The target is a cation transporter from Gammaproteobacteria, possibly a single domain of it.

Target sequence (its residues carry no prefix): MNKEPSSPCACSGGNGQQTACASEQASTETTVFHVSNMDCRNEEALVRRTLEGMPGVERLLFDLPQRLLTISHREVSADALEQALNSVGMKAQAFRD

Starting antibody Fv (heavy chain H: and light chain L:, each numbered sequentially): VH: QVQLVQSGAEVKKPGASVKLSCKASGYDFLWYYINWVRQAPGQGLEWIGRIIPLYGTASYAQKFQGRATLTADESTSTAYMELSSLRSEDTAVYFCARESYIGDALVLEYWGQGTLVTVSS VL: DIQMTQSPSSLSASVGDRVTITCRASQSISSFLNWYQQKPGKAPKLLIYAASSLQSGVPSRFSGSGSGTDFTLTISSLQPEDFATYYCQQSYSDEFTFGQGTKVEIK

Predicted starting complex, target first:
Amino acid sequence: MNKEPSSPCACSGGNGQQTACASEQASTETTVFHVSNMDCRNEEALVRRTLEGMPGVERLLFDLPQRLLTISHREVSADALEQALNSVGMKAQAFRD
Amino acid sequence: QVQLVQSGAEVKKPGASVKLSCKASGYDFLWYYINWVRQAPGQGLEWIGRIIPLYGTASYAQKFQGRATLTADESTSTAYMELSSLRSEDTAVYFCARESYIGDALVLEYWGQGTLVTVSS
Amino acid sequence: DIQMTQSPSSLSASVGDRVTITCRASQSISSFLNWYQQKPGKAPKLLIYAASSLQSGVPSRFSGSGSGTDFTLTISSLQPEDFATYYCQQSYSDEFTFGQGTKVEIK
Repeated sequence: MNKEPSSPCACSGGNGQQTACASEQASTETTVFHVSNMDCRNEEALVRRTLEGMPGVERLLFDLPQRLLTISHREVSADALEQALNSVGMKAQAFRD
Repeated sequence: QVQLVQSGAEVKKPGASVKLSCKASGYDFLWYYINWVRQAPGQGLEWIGRIIPLYGTASYAQKFQGRATLTADESTSTAYMELSSLRSEDTAVYFCARESYIGDALVLEYWGQGTLVTVSS
Repeated sequence: DIQMTQSPSSLSASVGDRVTITCRASQSISSFLNWYQQKPGKAPKLLIYAASSLQSGVPSRFSGSGSGTDFTLTISSLQPEDFATYYCQQSYSDEFTFGQGTKVEIK
């Protein structure tokens, strides 16, 4: 009885067809944006409301004097975050290599 | 449970410096500002400044610019405030407080127990 | 910086009284105004945030109102545990500032 290797999905590294465990590896990323026209607390509040409504945004950190916004996010891209910020009138640019 | 535990009372001579500590627990230390606020005997609350451990950057009230230095140590989850060139009017209880965001507001939600610094000759 | 001026500096009141404390900002701070209560020997405790929102666990006899430059804290029926000093604080600017405080004492 040695012809049924289609056993359960496992991450134990005995199978060359690894597909079932990938979904549990979504990792949190951190992206820093410069938001050149984010000048006051009202604009910070607008930005926060916009991003908190997006699935996958986990944490936000604002530094108004430096016009910096740091976002902890999972399964949403920095490009999507940048587009969301631009859509509400913020001039956002991600720090990229 | 968020907790801020501050260092013990200090007695200093005029012209000295003091470095106070605020050990944080119960939350992700890097992602929240720690504010410093003092209160002289019989007086009101006076904001000194705040630091964000994630960047290690701080901002200060104008009155304390050049005398106060805020730092943070990620490895021990501890924030520090150093005040130099002490004068008798620096005698106060010094509080640390964690900044929180609640309902579109920045608030000082969690406070340490305070550290008394006495400056006398 | 933004100066916060409280009025009155102190008041005497009896249990059951309605108490009103005002706070004025030197420039508009929208609704970025918080109220704190402090009892002797203790750290301040948040009561009201965003001018009018009640912090969790704070009795409903406390309320806040205002926007722009003029703000009010009201205690509708003063209780024995409400004798304390109250501070307003703006969080609009990067340099936070407190009002000078209002001491509420037993008449």

All structures and binding outcomes here are computational predictions, and none has been measured.

## Variant 1: L:Ser30 and L:Phe32

With tyrosine in place of both L:Ser30 and L:Phe32, in CDR-L1, the variant outperforms the starting design in silico. L:Phe32 rests against Arg41 and Asn42 on a target helix. Tyrosine keeps that packing, and its hydroxyl adds hydrogen bonds to the backbone of both residues and to the Asn42 side chain. Position L:30 only grazes Asn42 before and after, so the new bonds are the likelier cause, though the swaps are not tested separately. Both enter the parent sequence, the best so far, on which the next variant is built and judged.

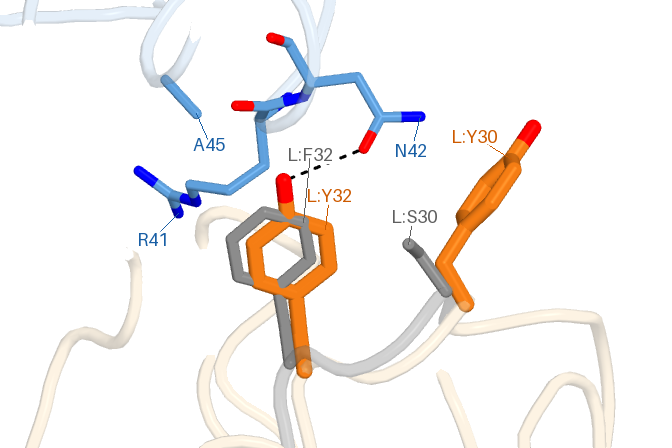
Tyrosine in place of L:Ser30 and L:Phe32 near Arg41, Asn42 and Ala45, with old side chains gray, new ones orange and target residues blue. Here and below, any dashes link polar atoms that lie close in one sampled model; only those that persist from model to model count as bonds in the text.

## Variant 2: L:Tyr32

Asparagine in place of L:Tyr32 ranks worse. The packing and hydrogen bonds at Arg41 and Asn42 dwindle to faint contact. Asparagine can form hydrogen bonds, but it is probably too short to reach these partners, and it has no ring to lay against them.

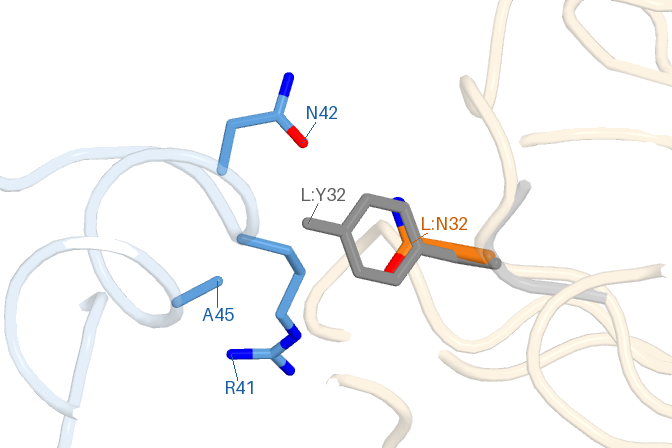
Asparagine in place of L:Tyr32, beside Arg41, Asn42 and Ala45.

## Variant 3: H:Tyr32 and L:Asp94

Serine in place of H:Tyr32, together with arginine in place of L:Asp94, ranks far worse. In CDR-H1, a marginal contact with Arg59 disappears. In CDR-L3, arginine lies against Pro65 as aspartate does, but reverses the charge near the target's Arg41. Repulsion is a plausible cause, although either swap could be responsible. New contacts from CDR-H3 to Glu44 and Ala45 do not compensate.

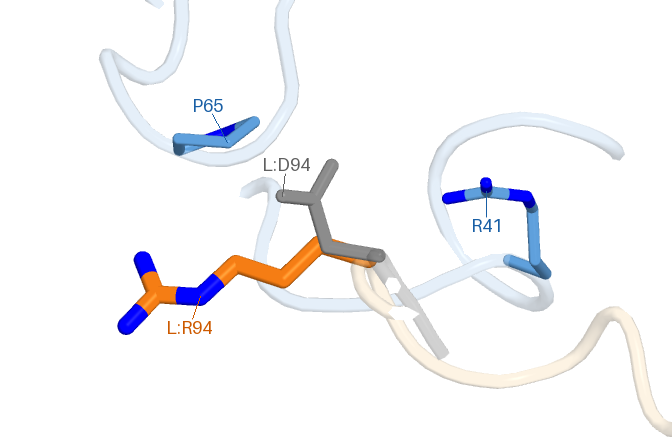
Arginine in place of L:Asp94, with Arg41 and Pro65.

## Variant 4: H:Trp31

Tyrosine in place of H:Trp31 underperforms in silico by a wide margin, and no reliable binding arrangement emerges. This CDR-H1 tryptophan spreads across the target's strands, covering Thr30, Arg59, Leu60, Leu61, Thr70 and Ser72. Its fused rings probably fill a surface too broad for tyrosine's single ring.

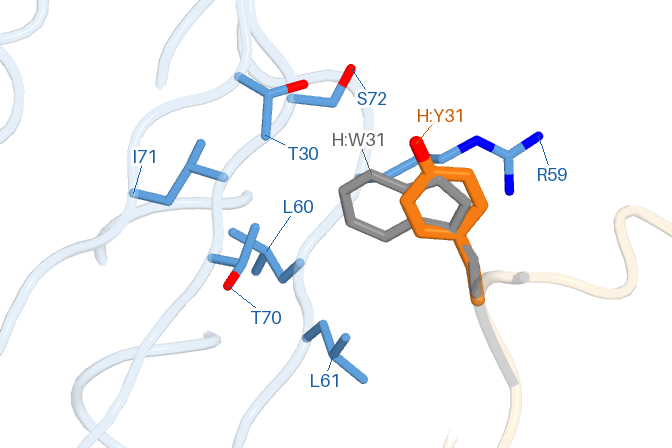
Tyrosine in place of H:Trp31, overlaid on the parent's pose near Thr30, Arg59, Leu61 and Thr70.

## Variant 5: H:Ile52

With threonine in place of H:Ile52, in CDR-H2, the design ranks worse. Isoleucine sits against Leu61, which threonine hardly reaches. Both side chains branch at the beta carbon, but threonine is shorter and polar, and so likely a poorer cover for an exposed leucine.

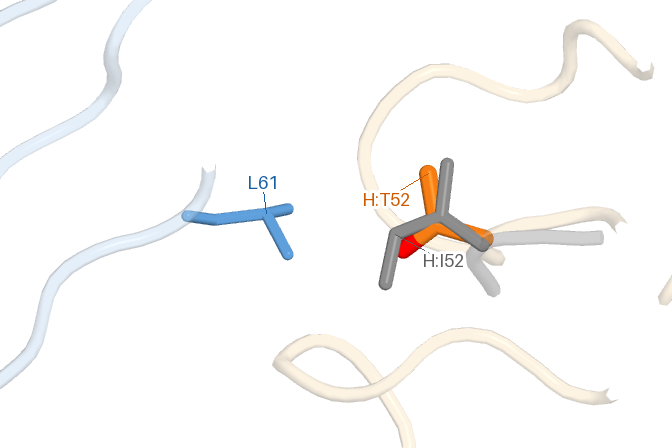
Threonine in place of H:Ile52, next to Leu61.

## Variant 6: H:Asp28

Leucine in place of H:Asp28 ranks far worse. The CDR-H1 aspartate lies against Arg59 and forms a salt bridge with it. Leucine has a similar shape but no charge, and the antibody adopts a different pose, with H:Leu28 against Glu52. The salt bridge may therefore help set the antibody's orientation.

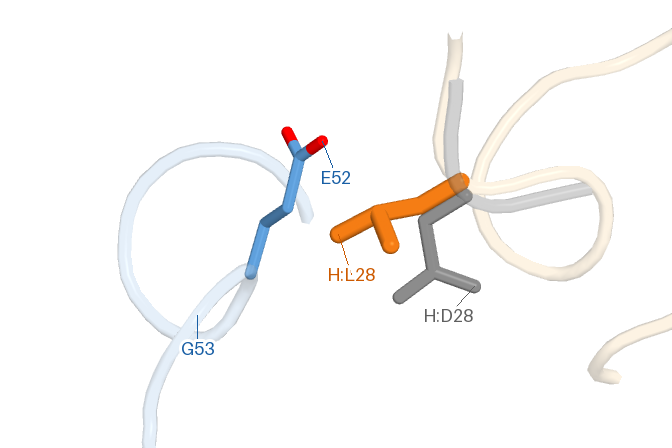
Leucine in place of H:Asp28 near Glu52 and Gly53, with the parent overlaid on the new pose.

## Variant 7: H:Tyr33 and H:Tyr55

A variant with phenylalanine in place of H:Tyr33 and tryptophan in place of H:Tyr55 underperforms in silico. H:Phe33 still meets Leu61 but lacks the hydroxyl that bonds to the backbone of Phe62. In CDR-H2, H:Trp55 keeps the packing and hydrogen bond at Thr70 while exchanging Leu61 for Val32. H:Trp31 also loses touch with Leu60. Either the missing backbone bond or the bulkier ring could explain the decline.

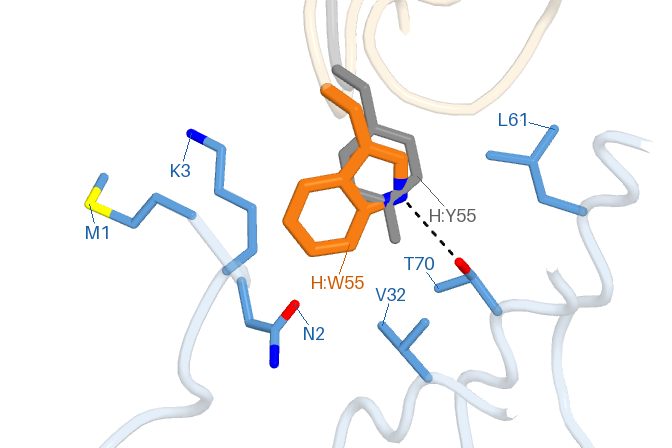
Tryptophan in place of H:Tyr55, with Val32, Leu61 and Thr70 among the target residues shown.

## Variant 8: H:Ile52 and H:Leu54

Leucine in place of H:Ile52 and isoleucine in place of H:Leu54 together rank far worse, leaving the placement of the antibody uncertain. In the parent sequence both residues contact Leu61, and H:Leu54 also reaches Thr70. The swaps preserve size and hydrophobicity and move only the branch points, which suggests that shape matters at one or both positions.

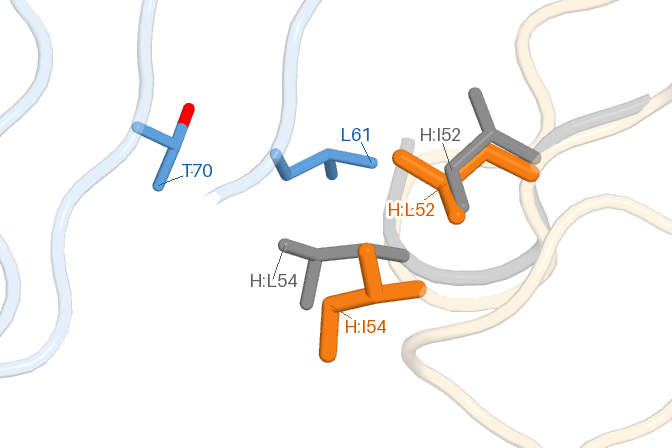
Leucine in place of H:Ile52 and isoleucine in place of H:Leu54, overlaid on the parent's pose by Leu61 and Thr70.

## Variant 9: H:Asp28

The design with threonine in place of H:Asp28 ranks far worse, and its complex cannot be modelled with confidence. Threonine is small and polar but cannot form the salt bridge to Arg59. Since leucine also fares badly here, the negative charge is the likely requirement.

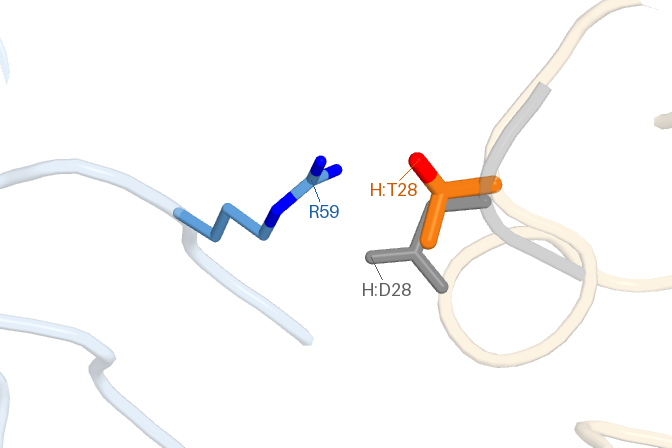
Threonine in place of H:Asp28, overlaid on the parent's pose beside Arg59.

## Variant 10: H:Tyr32 and L:Tyr32

Arginine in place of H:Tyr32, combined with tryptophan in place of L:Tyr32, underperforms heavily in silico. H:Arg32 finds no lasting partner. L:Trp32 lies against Arg41 and Ala45 and bonds to Asn42, but gives up tyrosine's bonds to the backbone. The pose shifts, and packing is lost between H:Asp28 and Arg59 and from H:Leu106 and L:Tyr92 to Arg41. The larger ring, or a positive charge near Arg59, may be displacing the antibody.

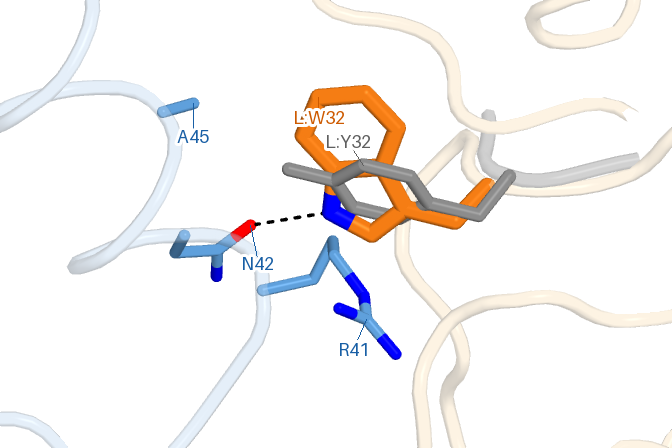
Tryptophan in place of L:Tyr32, with Arg41, Asn42 and Ala45.

## Variant 11: H:Tyr101 and H:Leu106

With glutamate in place of H:Tyr101 and tryptophan in place of H:Leu106, both in CDR-H3, the variant ranks far worse. Locally, both look like gains: H:Glu101 adds a salt bridge to its packing with Arg48, and H:Trp106 touches Glu44 as well as Arg41. However, the backbone of L:Ser93 loses its hydrogen bond to Arg41. Tryptophan may crowd that site, or glutamate may cost more to strip of water than its salt bridge repays.

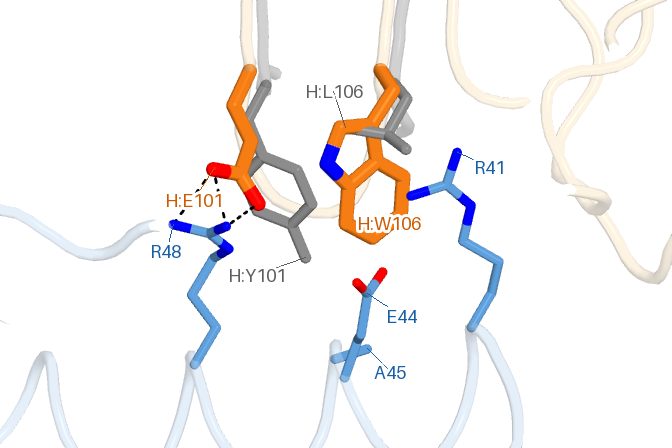
Glutamate in place of H:Tyr101 and tryptophan in place of H:Leu106, among Arg41, Glu44, Ala45 and Arg48.

## Variant 12: H:Tyr55 and L:Glu95

Leucine in place of H:Tyr55, paired with alanine in place of L:Glu95, ranks better. H:Tyr55 lies against Leu61 and Thr70 and bonds to the latter. Leucine leaves Thr70 and settles against Leu61 and Asp63, so that hydrogen bond appears dispensable. Neither residue at L:95, in CDR-L3, has a stable contact with the target. A compact side chain may fit H:55 better, or removing the glutamate may help indirectly. Both swaps join the parent sequence.

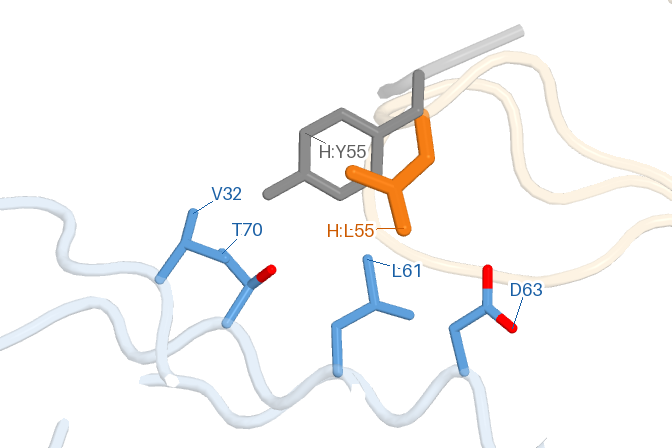
Leucine in place of H:Tyr55, with Val32, Leu61, Asp63 and Thr70.

## Variant 13: L:Tyr32

Asparagine in place of L:Tyr32, now in the updated parent sequence, ranks worse again. Tyrosine's packing and its bonds to Asn42 and the Arg41 backbone give way to a glancing contact with Arg41. The repeat supports the idea that this position needs reach as well as polarity.

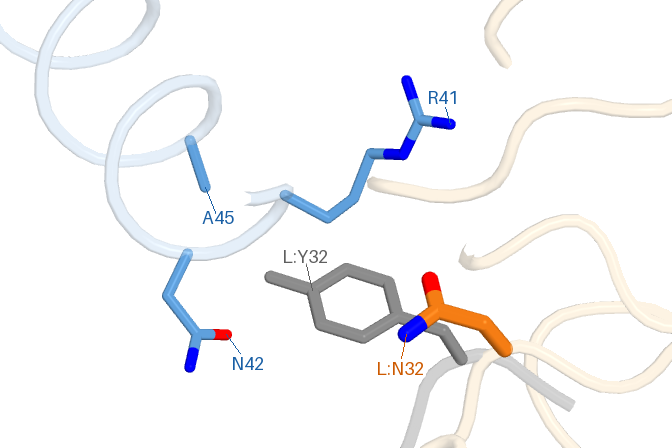
Asparagine in place of L:Tyr32, near Arg41, Asn42 and Ala45.

## Variant 14: H:Tyr32 and H:Tyr33

Threonine in place of H:Tyr32 and glutamate in place of H:Tyr33 give a variant that underperforms in silico. H:Thr32 loses the slight contact with Arg59, and H:Glu33 only brushes Leu61 and Phe62, without tyrosine's bond to the Phe62 backbone. Nearby, H:Leu55 comes away from Leu61 and Asp63. H:Ile52 gains contact with Asp63, H:Tyr101 bonds to Arg48, and L:Tyr92 switches its bond to the backbone of Arg41, but these adjustments apparently fall short of the losses along the strand.

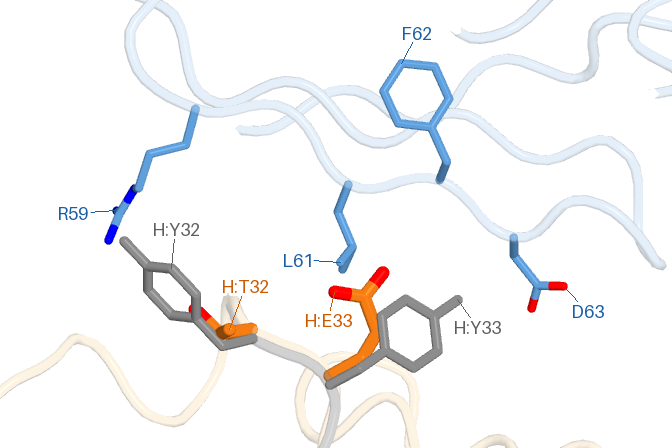
Threonine in place of H:Tyr32 and glutamate in place of H:Tyr33, by Arg59, Leu61, Phe62 and Asp63.

## Variant 15: H:Tyr101

Valine in place of H:Tyr101 outperforms the parent sequence in silico and is carried forward. Both residues rest against Arg48, so the contacts do not explain the gain. A small nonpolar group may be enough to meet the arginine's hydrocarbon stem while fitting more easily into CDR-H3.

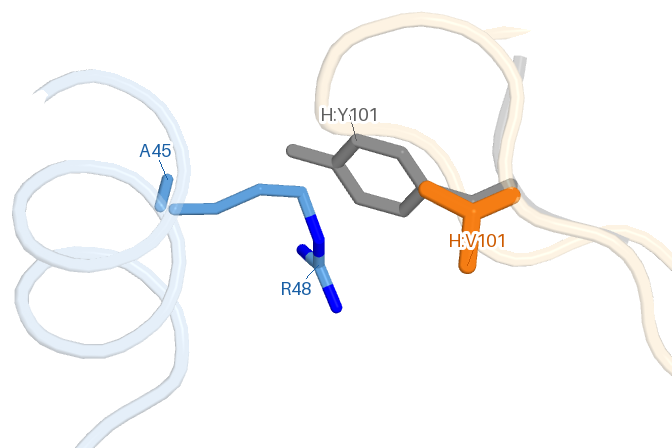
Valine in place of H:Tyr101, beside Ala45 and Arg48.

## Variant 16: H:Tyr33 and L:Tyr30

Serine in place of H:Tyr33, along with arginine in place of L:Tyr30, ranks far worse and yields no dependable model of the complex. Serine has a hydroxyl but is probably too short to reach the Phe62 backbone as tyrosine does. L:Tyr30 only skims Asn42, yet arginine there would bring positive charge toward an arginine-rich helix. Either swap could account for the result.

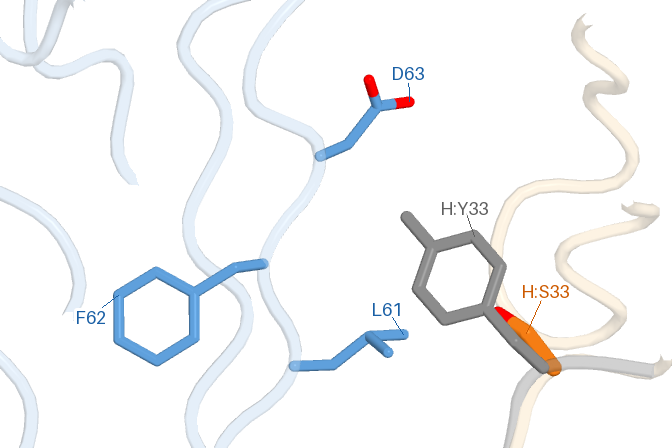
Serine in place of H:Tyr33, overlaid on the parent's pose near Leu61, Phe62 and Asp63.

## Variant 17: H:Trp31 and H:Ile52

With alanine in place of H:Trp31 and lysine in place of H:Ile52, the design underperforms sharply in silico, and its pose is unresolved. Alanine removes the broad ring from the strands, while lysine puts a charge where isoleucine covers Leu61. Milder swaps at each position are already unfavorable alone, so both probably contribute.

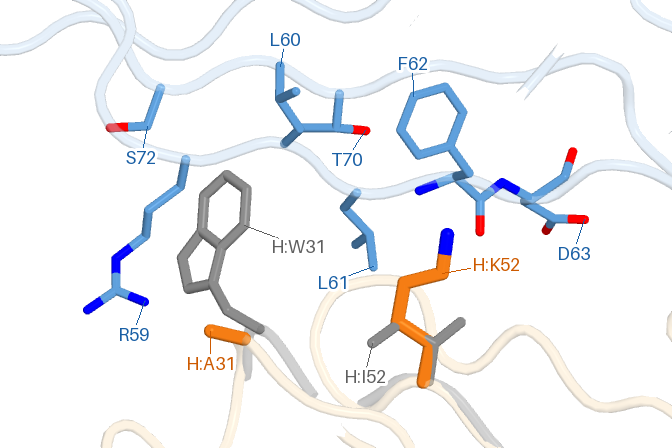
Alanine in place of H:Trp31 and lysine in place of H:Ile52, overlaid on the parent's pose near Arg59, Leu61 and Thr70.

## Variant 18: H:Gly103

Tryptophan in place of H:Gly103 ranks about level with the parent sequence and is not kept. Both residues make only fleeting contact with Arg48. This part of CDR-H3 seems to have room for a large ring but little for it to engage.

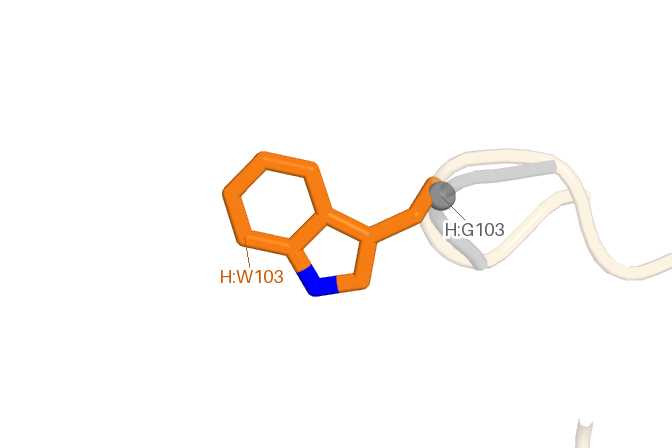
Tryptophan in place of H:Gly103, with no target residue near enough to show.

## The resulting design

The best design overall is variant 15, which carries L:Tyr30, L:Tyr32, L:Ala95, H:Leu55 and H:Val101. It ranks far better than the starting design, and its interface is predicted with confidence.

Final sequence: VH: QVQLVQSGAEVKKPGASVKLSCKASGYDFLWYYINWVRQAPGQGLEWIGRIIPLLGTASYAQKFQGRATLTADESTSTAYMELSSLRSEDTAVYFCARESVIGDALVLEYWGQGTLVTVSS VL: DIQMTQSPSSLSASVGDRVTITCRASQSIYSYLNWYQQKPGKAPKLLIYAASSLQSGVPSRFSGSGSGTDFTLTISSLQPEDFATYYCQQSYSDAFTFGQGTKVEIK

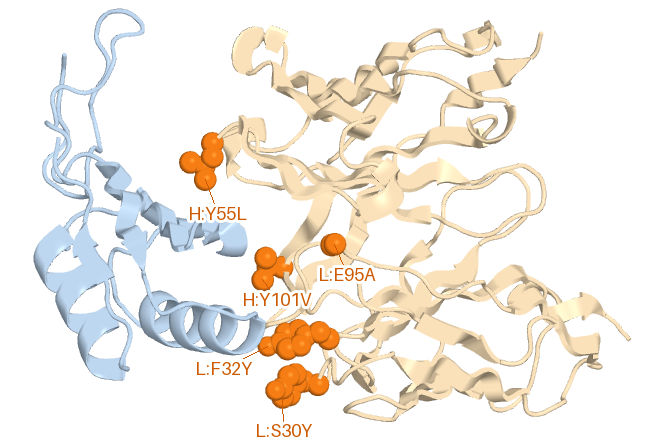
The final complex, with the target pale blue, the antibody pale orange and side chains changed from the start as orange spheres.

## What the target asks of a binder

On the strands around Leu61, the predictions favor closely fitted nonpolar side chains: a broad tryptophan at H:31, isoleucine at H:52 and leucine at H:54. At the margins, they favor aspartate at H:28 to pair with Arg59 and tyrosine at H:33 to reach the Phe62 backbone, although the latter is only ever changed alongside another residue. Leucine suits H:55, at least in company with L:Ala95, and in the final model it lies against Asp63 while H:Thr57 bonds to that residue.

On the helix, they favor tyrosine at L:32, which offers Arg41 and Asn42 both a ring and a far-reaching hydroxyl. Arg41 is also held by H:Leu106, the backbone of L:Ser91, L:Tyr92 and L:Ser93, and, in the final model, a salt bridge from L:Asp94. Valine is preferred to tyrosine at H:101, against Arg48, and H:Asp104, which is never varied, pairs with Arg49.

The predictions disfavor removing the charge at H:28, shrinking H:Trp31 or L:Tyr32, and making H:52 polar. Paired swaps also caution against rebranching the residues over Leu61, adding bulk around Arg41 and placing positive charge near the target's arginines. An added salt bridge or a larger side chain is no guarantee of stronger predicted binding, particularly when existing hydrogen bonds are lost.